# Binder substitutions against a class II aldolase/adducin family protein

Target, a class II aldolase/adducin family protein from Planctomycetota: MTDFNARRAVVEFARRTYEKGLVAATDGNLSHRIARDRVLVTPSGFCLGEIGPDDLCVVSLDGRNVAGAHEPTSETPMHLEVYRRRPDVQAVVHAHPPITNAFSFAGQELDPCVIPEVVVSLGRVPTAPYSTPSCEEGPAAIRDLIRGHDAIILARHGTLTVGKTMREAYYRTEKLEHAAEVLFAARQLGPIQPLSADELRRLADVCERHGWRKREFIYRACGRSS

Starting minibinder: MKNKLVEYTILKDEFPEDEDDLDSKLTELETFILEDTEENIKKALKKAKKYTKGLKGERLSSKLVFGKKRGSAVLVNNKTVTIYLTYKVVE

All structures and binding effects described here are computed predictions, not measurements.

## Threonine 82 to lysine

The binder's Thr82, in the fourth strand, hydrogen-bonds to target Asp3. With lysine there, the candidate ranks lower. Lys82 touches Asp3 without that bond, and binder Glu19 loses its backbone bond to target Met1. Despite its complementary charge, lysine may be too long for this site.

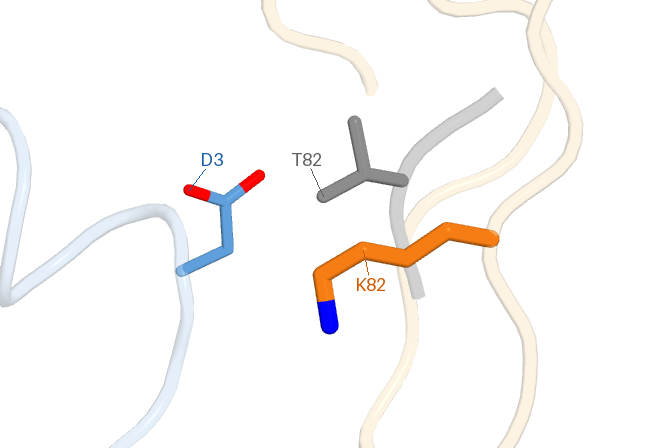
Threonine 82 to lysine beside target Asp3, with the old side chain gray, the new one orange and target residues blue. The close-ups each come from a single predicted structure, whose polar contacts are dashed; the text follows the consensus of the predictions, so the two can differ.

## Asparagine 77 to arginine

Binder Asn77 rests against target Phe4. Arginine underperforms in silico. It forms a salt bridge with target Asp54 but also crowds target Arg7, and repulsion between the positive charges probably outweighs the gain.

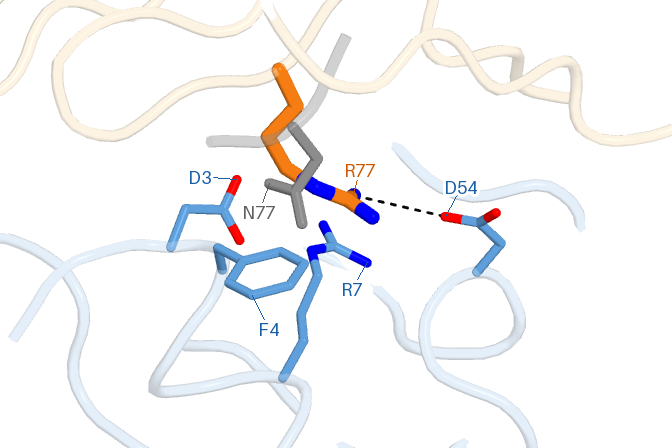
Asparagine 77 to arginine, with target Asp3, Phe4, Arg7 and Asp54.

## Valines 89 and 90 to isoleucine

Neither valine, near the binder's C-terminus, makes lasting contact with the target. Predicted affinity rises, and this candidate becomes the baseline. The isoleucines also stay off the interface, so contacts do not explain the gain, and neither can be credited alone.

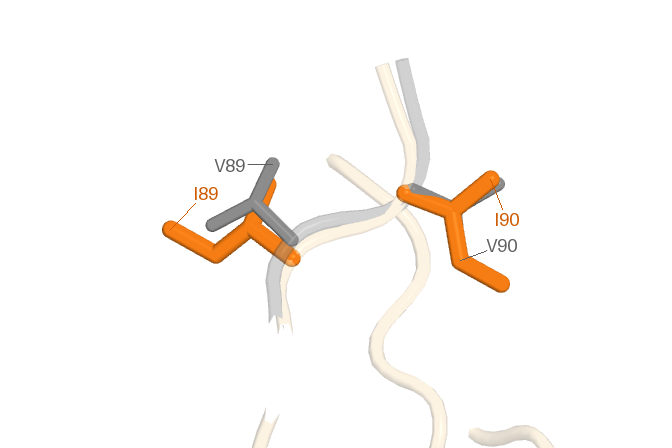
Valines 89 and 90 to isoleucine, with no target residue near enough to draw.

## Threonine 82 to arginine

In the new baseline, binder Thr82 lies against target Asp3. The arginine candidate ranks far worse. Arg82 bonds to the backbone of target Ile34 instead, while binder Phe15 leaves Asp3. As with lysine, a long cationic side chain seems to disturb the fit around the target's N-terminus.

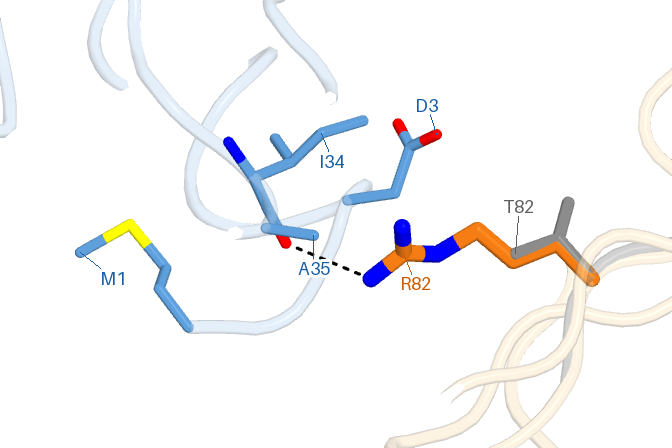
Threonine 82 to arginine, with the old binder overlaid on the new pose and target Met1, Asp3, Ile34 and Ala35 shown.

## Isoleucine 83 to leucine

Binder Ile83, in the fourth strand, does not engage the target. Leucine outperforms it in silico and joins the baseline. Leu83 makes no lasting contact either, and neighboring Tyr84 loses its hydrogen bond to target Asp3 and its contact with target Val58. Better packing within the binder is possible, but the contacts offer no explanation.

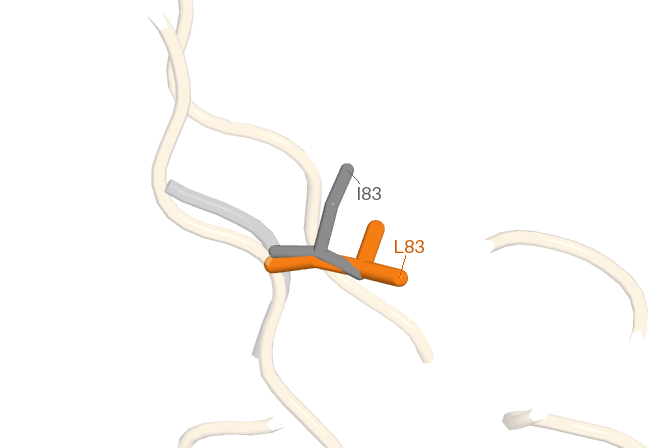
Isoleucine 83 to leucine, with no target residue within drawing range.

## Leucine 22 to glutamine and serine 61 to threonine

Binder Leu22 nestles against target Arg33, Ala35 and Arg36, with a backbone hydrogen bond to Arg36. Binder Ser61 hydrogen-bonds to target Asp54. Predicted affinity falls with the pair of substitutions. Gln22 bonds to target Gln90 but gives up the backbone bond and much of the packing, while Thr61 only grazes Asp54. Either loss could be responsible.

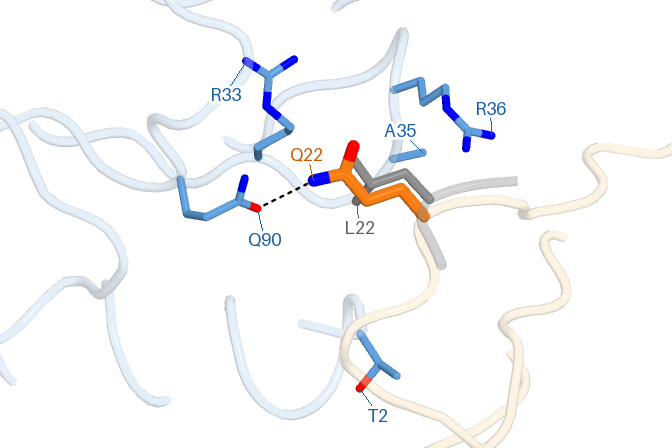
Leucine 22 to glutamine, with target Thr2, Arg33, Ala35, Arg36 and Gln90.

## Glutamate 17 to proline and asparagine 77 to alanine

Binder Glu17 has no regular target partner, whereas Asn77 now hydrogen-bonds to target Asp3 and Arg8 besides touching Phe4. This candidate ranks lower. Ala77 keeps only the Phe4 contact, and Pro17 adds none. The missing bonds are a plausible cause, though proline may also strain its loop.

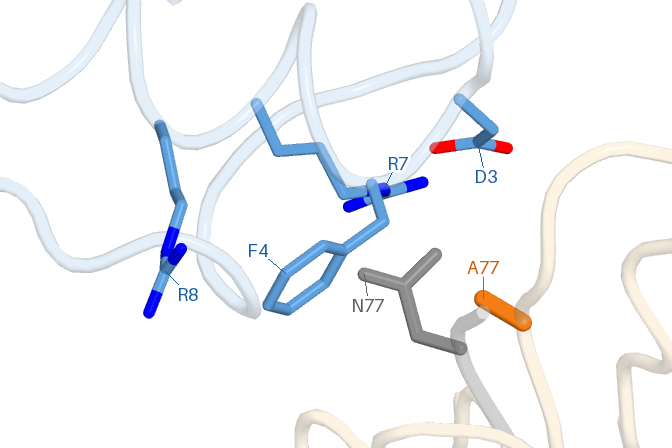
Asparagine 77 to alanine, with target Asp3, Phe4, Arg7 and Arg8.

## Glutamate 17 to leucine

Here binder Glu17, with no lasting target contact, changes alone. The ranking is essentially unchanged, and the baseline keeps glutamate. Leu17 finds no partner either, which suggests that this charge matters little to recognition.

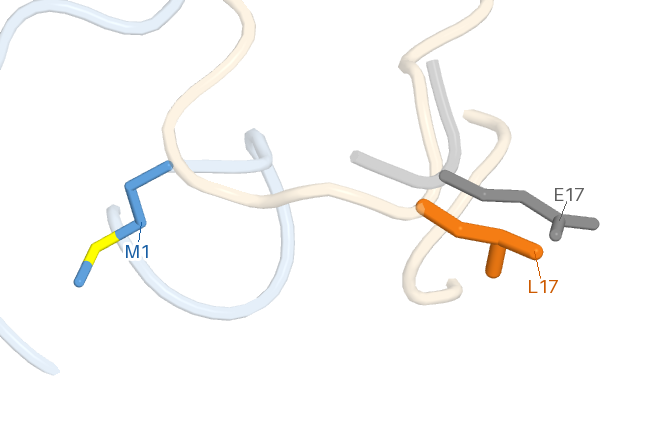
Glutamate 17 to leucine, near target Met1.

## Leucine 60 to tyrosine

Binder Leu60 leans on target Pro53. Tyrosine ranks worse, although it extends the contact to target Arg7 and Asp54. The larger ring may crowd these charged groups or shield them from water without compensating hydrogen bonds.

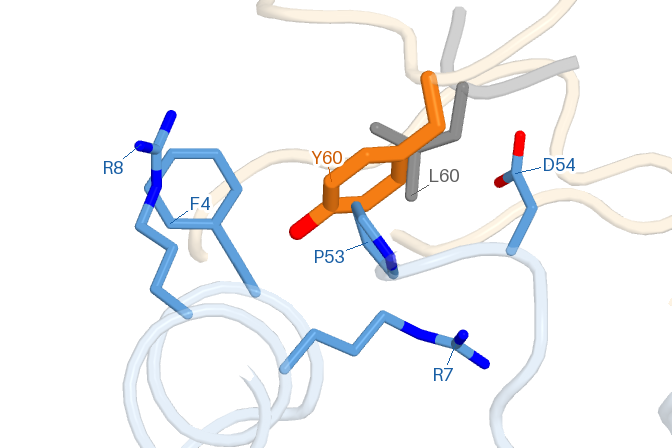
Leucine 60 to tyrosine, with target Phe4, Arg7, Arg8, Pro53 and Asp54.

## Glutamate 58 to arginine

Binder Glu58 forms a salt bridge with target Arg8. When the charge is reversed, predicted affinity falls. Arg58 has no lasting partner, and binder Ser61 loses its bond to target Asp54. The target's arginine-rich first helix probably prefers an acid opposite it.

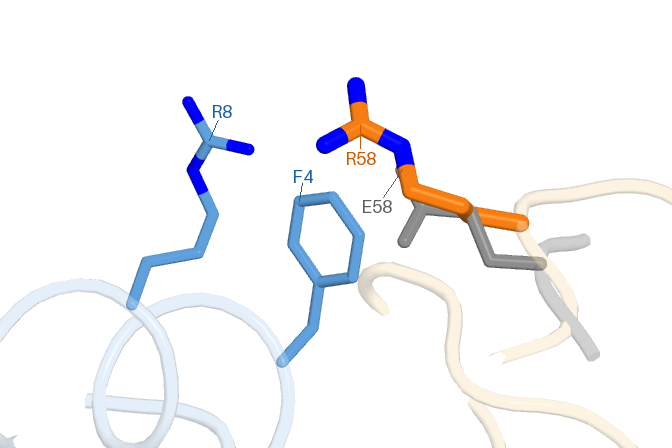
Glutamate 58 to arginine, with target Phe4 and Arg8.

## Lysine 25 and valine 65 to tyrosine

Binder Lys25 brushes target Arg38, and binder Val65 sits against target Ala69. The double tyrosine candidate underperforms by a wide margin in silico. Tyr25 is out of contact, and Tyr65 only skims target Ala69 and His70. A ring may fit this loop less well than compact valine, but the two effects cannot be separated.

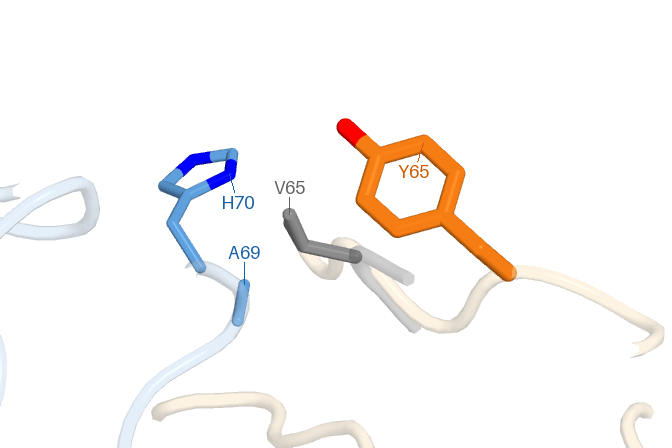
Valine 65 to tyrosine beside target Ala69 and His70, with the old binder overlaid on the new pose.

## Valine 65 to asparagine and arginine 70 to proline

Binder Val65 and Arg70 both meet target Ala69, and Arg70 also lies along target Asn65. Predicted affinity falls sharply. The binder's new Asn65 disengages, Pro70 makes only glancing contacts, and the backbone bond from binder Gly67 to Ala69 disappears. Proline may distort the third strand, while asparagine removes a nonpolar contact; either could loosen this patch.

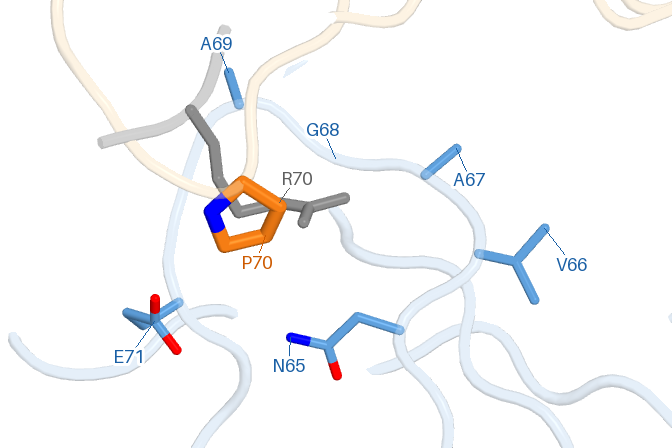
Arginine 70 to proline, with the target loop from Asn65 to Ala69, and Glu71.

## Phenylalanine 15 to tyrosine and tyrosine 84 to leucine

Binder Phe15 contacts target Asp3 and Ile34. Binder Tyr84 hydrogen-bonds to target Arg7 and covers Ala67. The candidate ranks far lower. Tyr15 trades Ile34 for target Thr2, and Leu84 scarcely reaches Arg7 or Ala67. Losing the reach and hydroxyl of Tyr84 likely hurts, though the substitution at 15 may contribute.

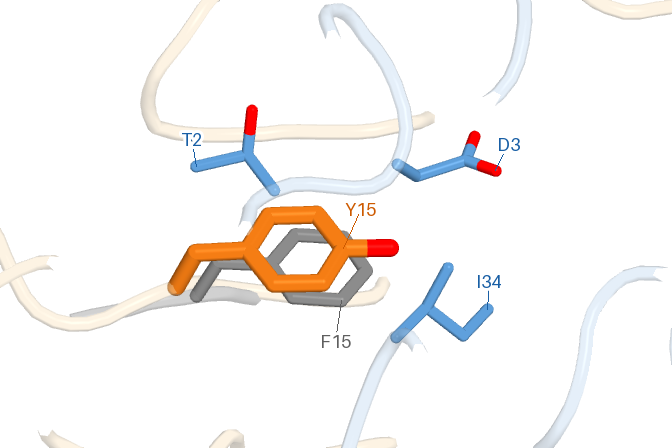
Phenylalanine 15 to tyrosine, with target Thr2, Asp3 and Ile34.

## Serine 61 to tyrosine

Binder Ser61 hydrogen-bonds to target Asp54. Tyrosine underperforms in silico. Its ring touches Asp54, but the bond is gone. Threonine lost this bond too, so the site seems to need a hydroxyl placed as serine places it.

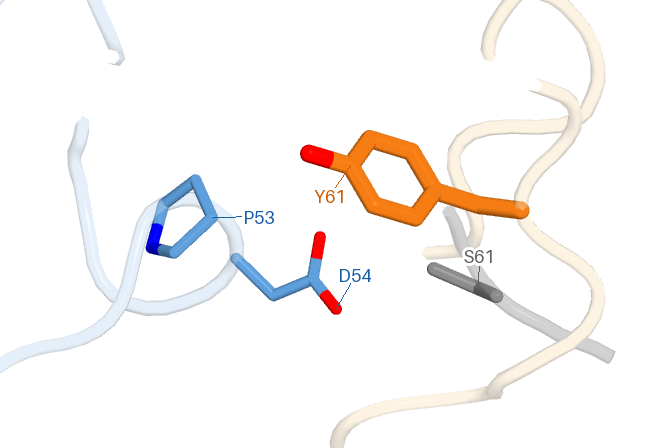
Serine 61 to tyrosine beside target Pro53 and Asp54, with the old binder overlaid on the new pose.

## Glycine 71 to alanine

Binder Gly71 lightly touches target Gly68 and Ala69. Predicted affinity holds about level, and glycine stays in the baseline. Ala71 makes the same faint contacts, so its methyl group appears tolerated but adds little.

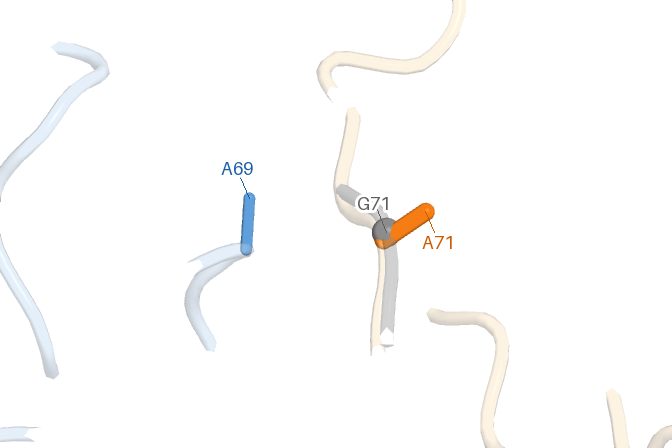
Glycine 71 to alanine, beside target Ala69.

## Aspartate 23 to tyrosine and leucine 26 to glutamate

Binder Asp23 forms a salt bridge with target Arg36, and binder Leu26 rests on target Arg38. This candidate ranks much worse. Glu26 pairs with target Arg38 and Arg64, but Tyr23 abandons the Arg36 bridge for contact with target Asp37. The binder shifts, pulling its Phe15 off target Asp3 and Ile34. The new salt bridges apparently cannot offset the disruption, whichever substitution drives it.

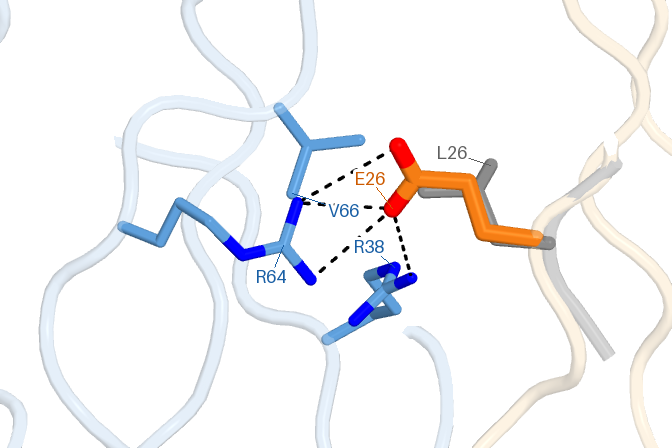
Leucine 26 to glutamate, with the old binder overlaid on the new pose and target Arg38, Arg64 and Val66 shown.

## The resulting design

The best design carries isoleucine 83 to leucine, valine 89 to isoleucine and valine 90 to isoleucine. It ranks far higher than the starting binder, and its interface is predicted with confidence.

Final sequence: MKNKLVEYTILKDEFPEDEDDLDSKLTELETFILEDTEENIKKALKKAKKYTKGLKGERLSSKLVFGKKRGSAVLVNNKTVTLYLTYKIIE

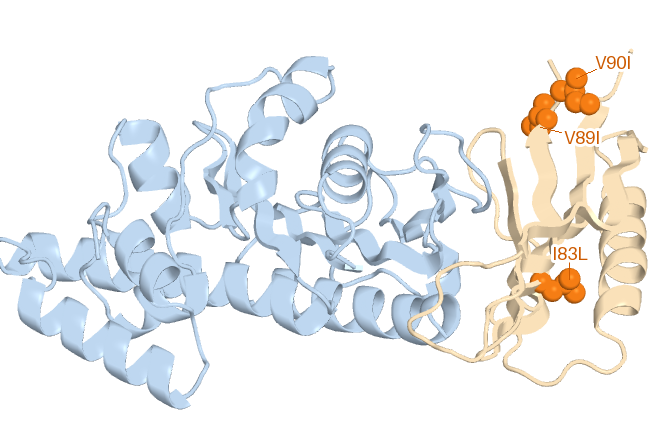
The final complex, with the target pale blue, the binder pale orange and the substituted side chains as orange spheres.

## What the target asks of a binder

The predictions favor preserving the interface side chains and making conservative hydrophobic substitutions away from the target, where the only gains arise.

Around the target's first helix and Asp54, they favor well-placed polar groups on the binder: Thr82 for Asp3, Asn77 for Asp3 and Arg8, acidic Glu58 for Arg8, and small Ser61 for Asp54. Binder Leu60 suits target Pro53 better than tyrosine does.

Other preferences are less certain, since they rest on paired substitutions or on modelled contacts alone. Aromatic Phe15 and Tyr84 meet target Ile34 and Arg7, respectively. Binder Asp13 and Asp23 balance target Arg38 and Arg36, with Leu22 and Leu26 providing nonpolar packing. Binder Val65, Gly67 and Arg70 hold target Ala69 through close packing and a backbone bond.

The predictions disfavor long positive side chains at binder positions 58, 77 and 82, tyrosine at 60 or 61, and new contacts that come at the cost of established hydrogen bonds and packing.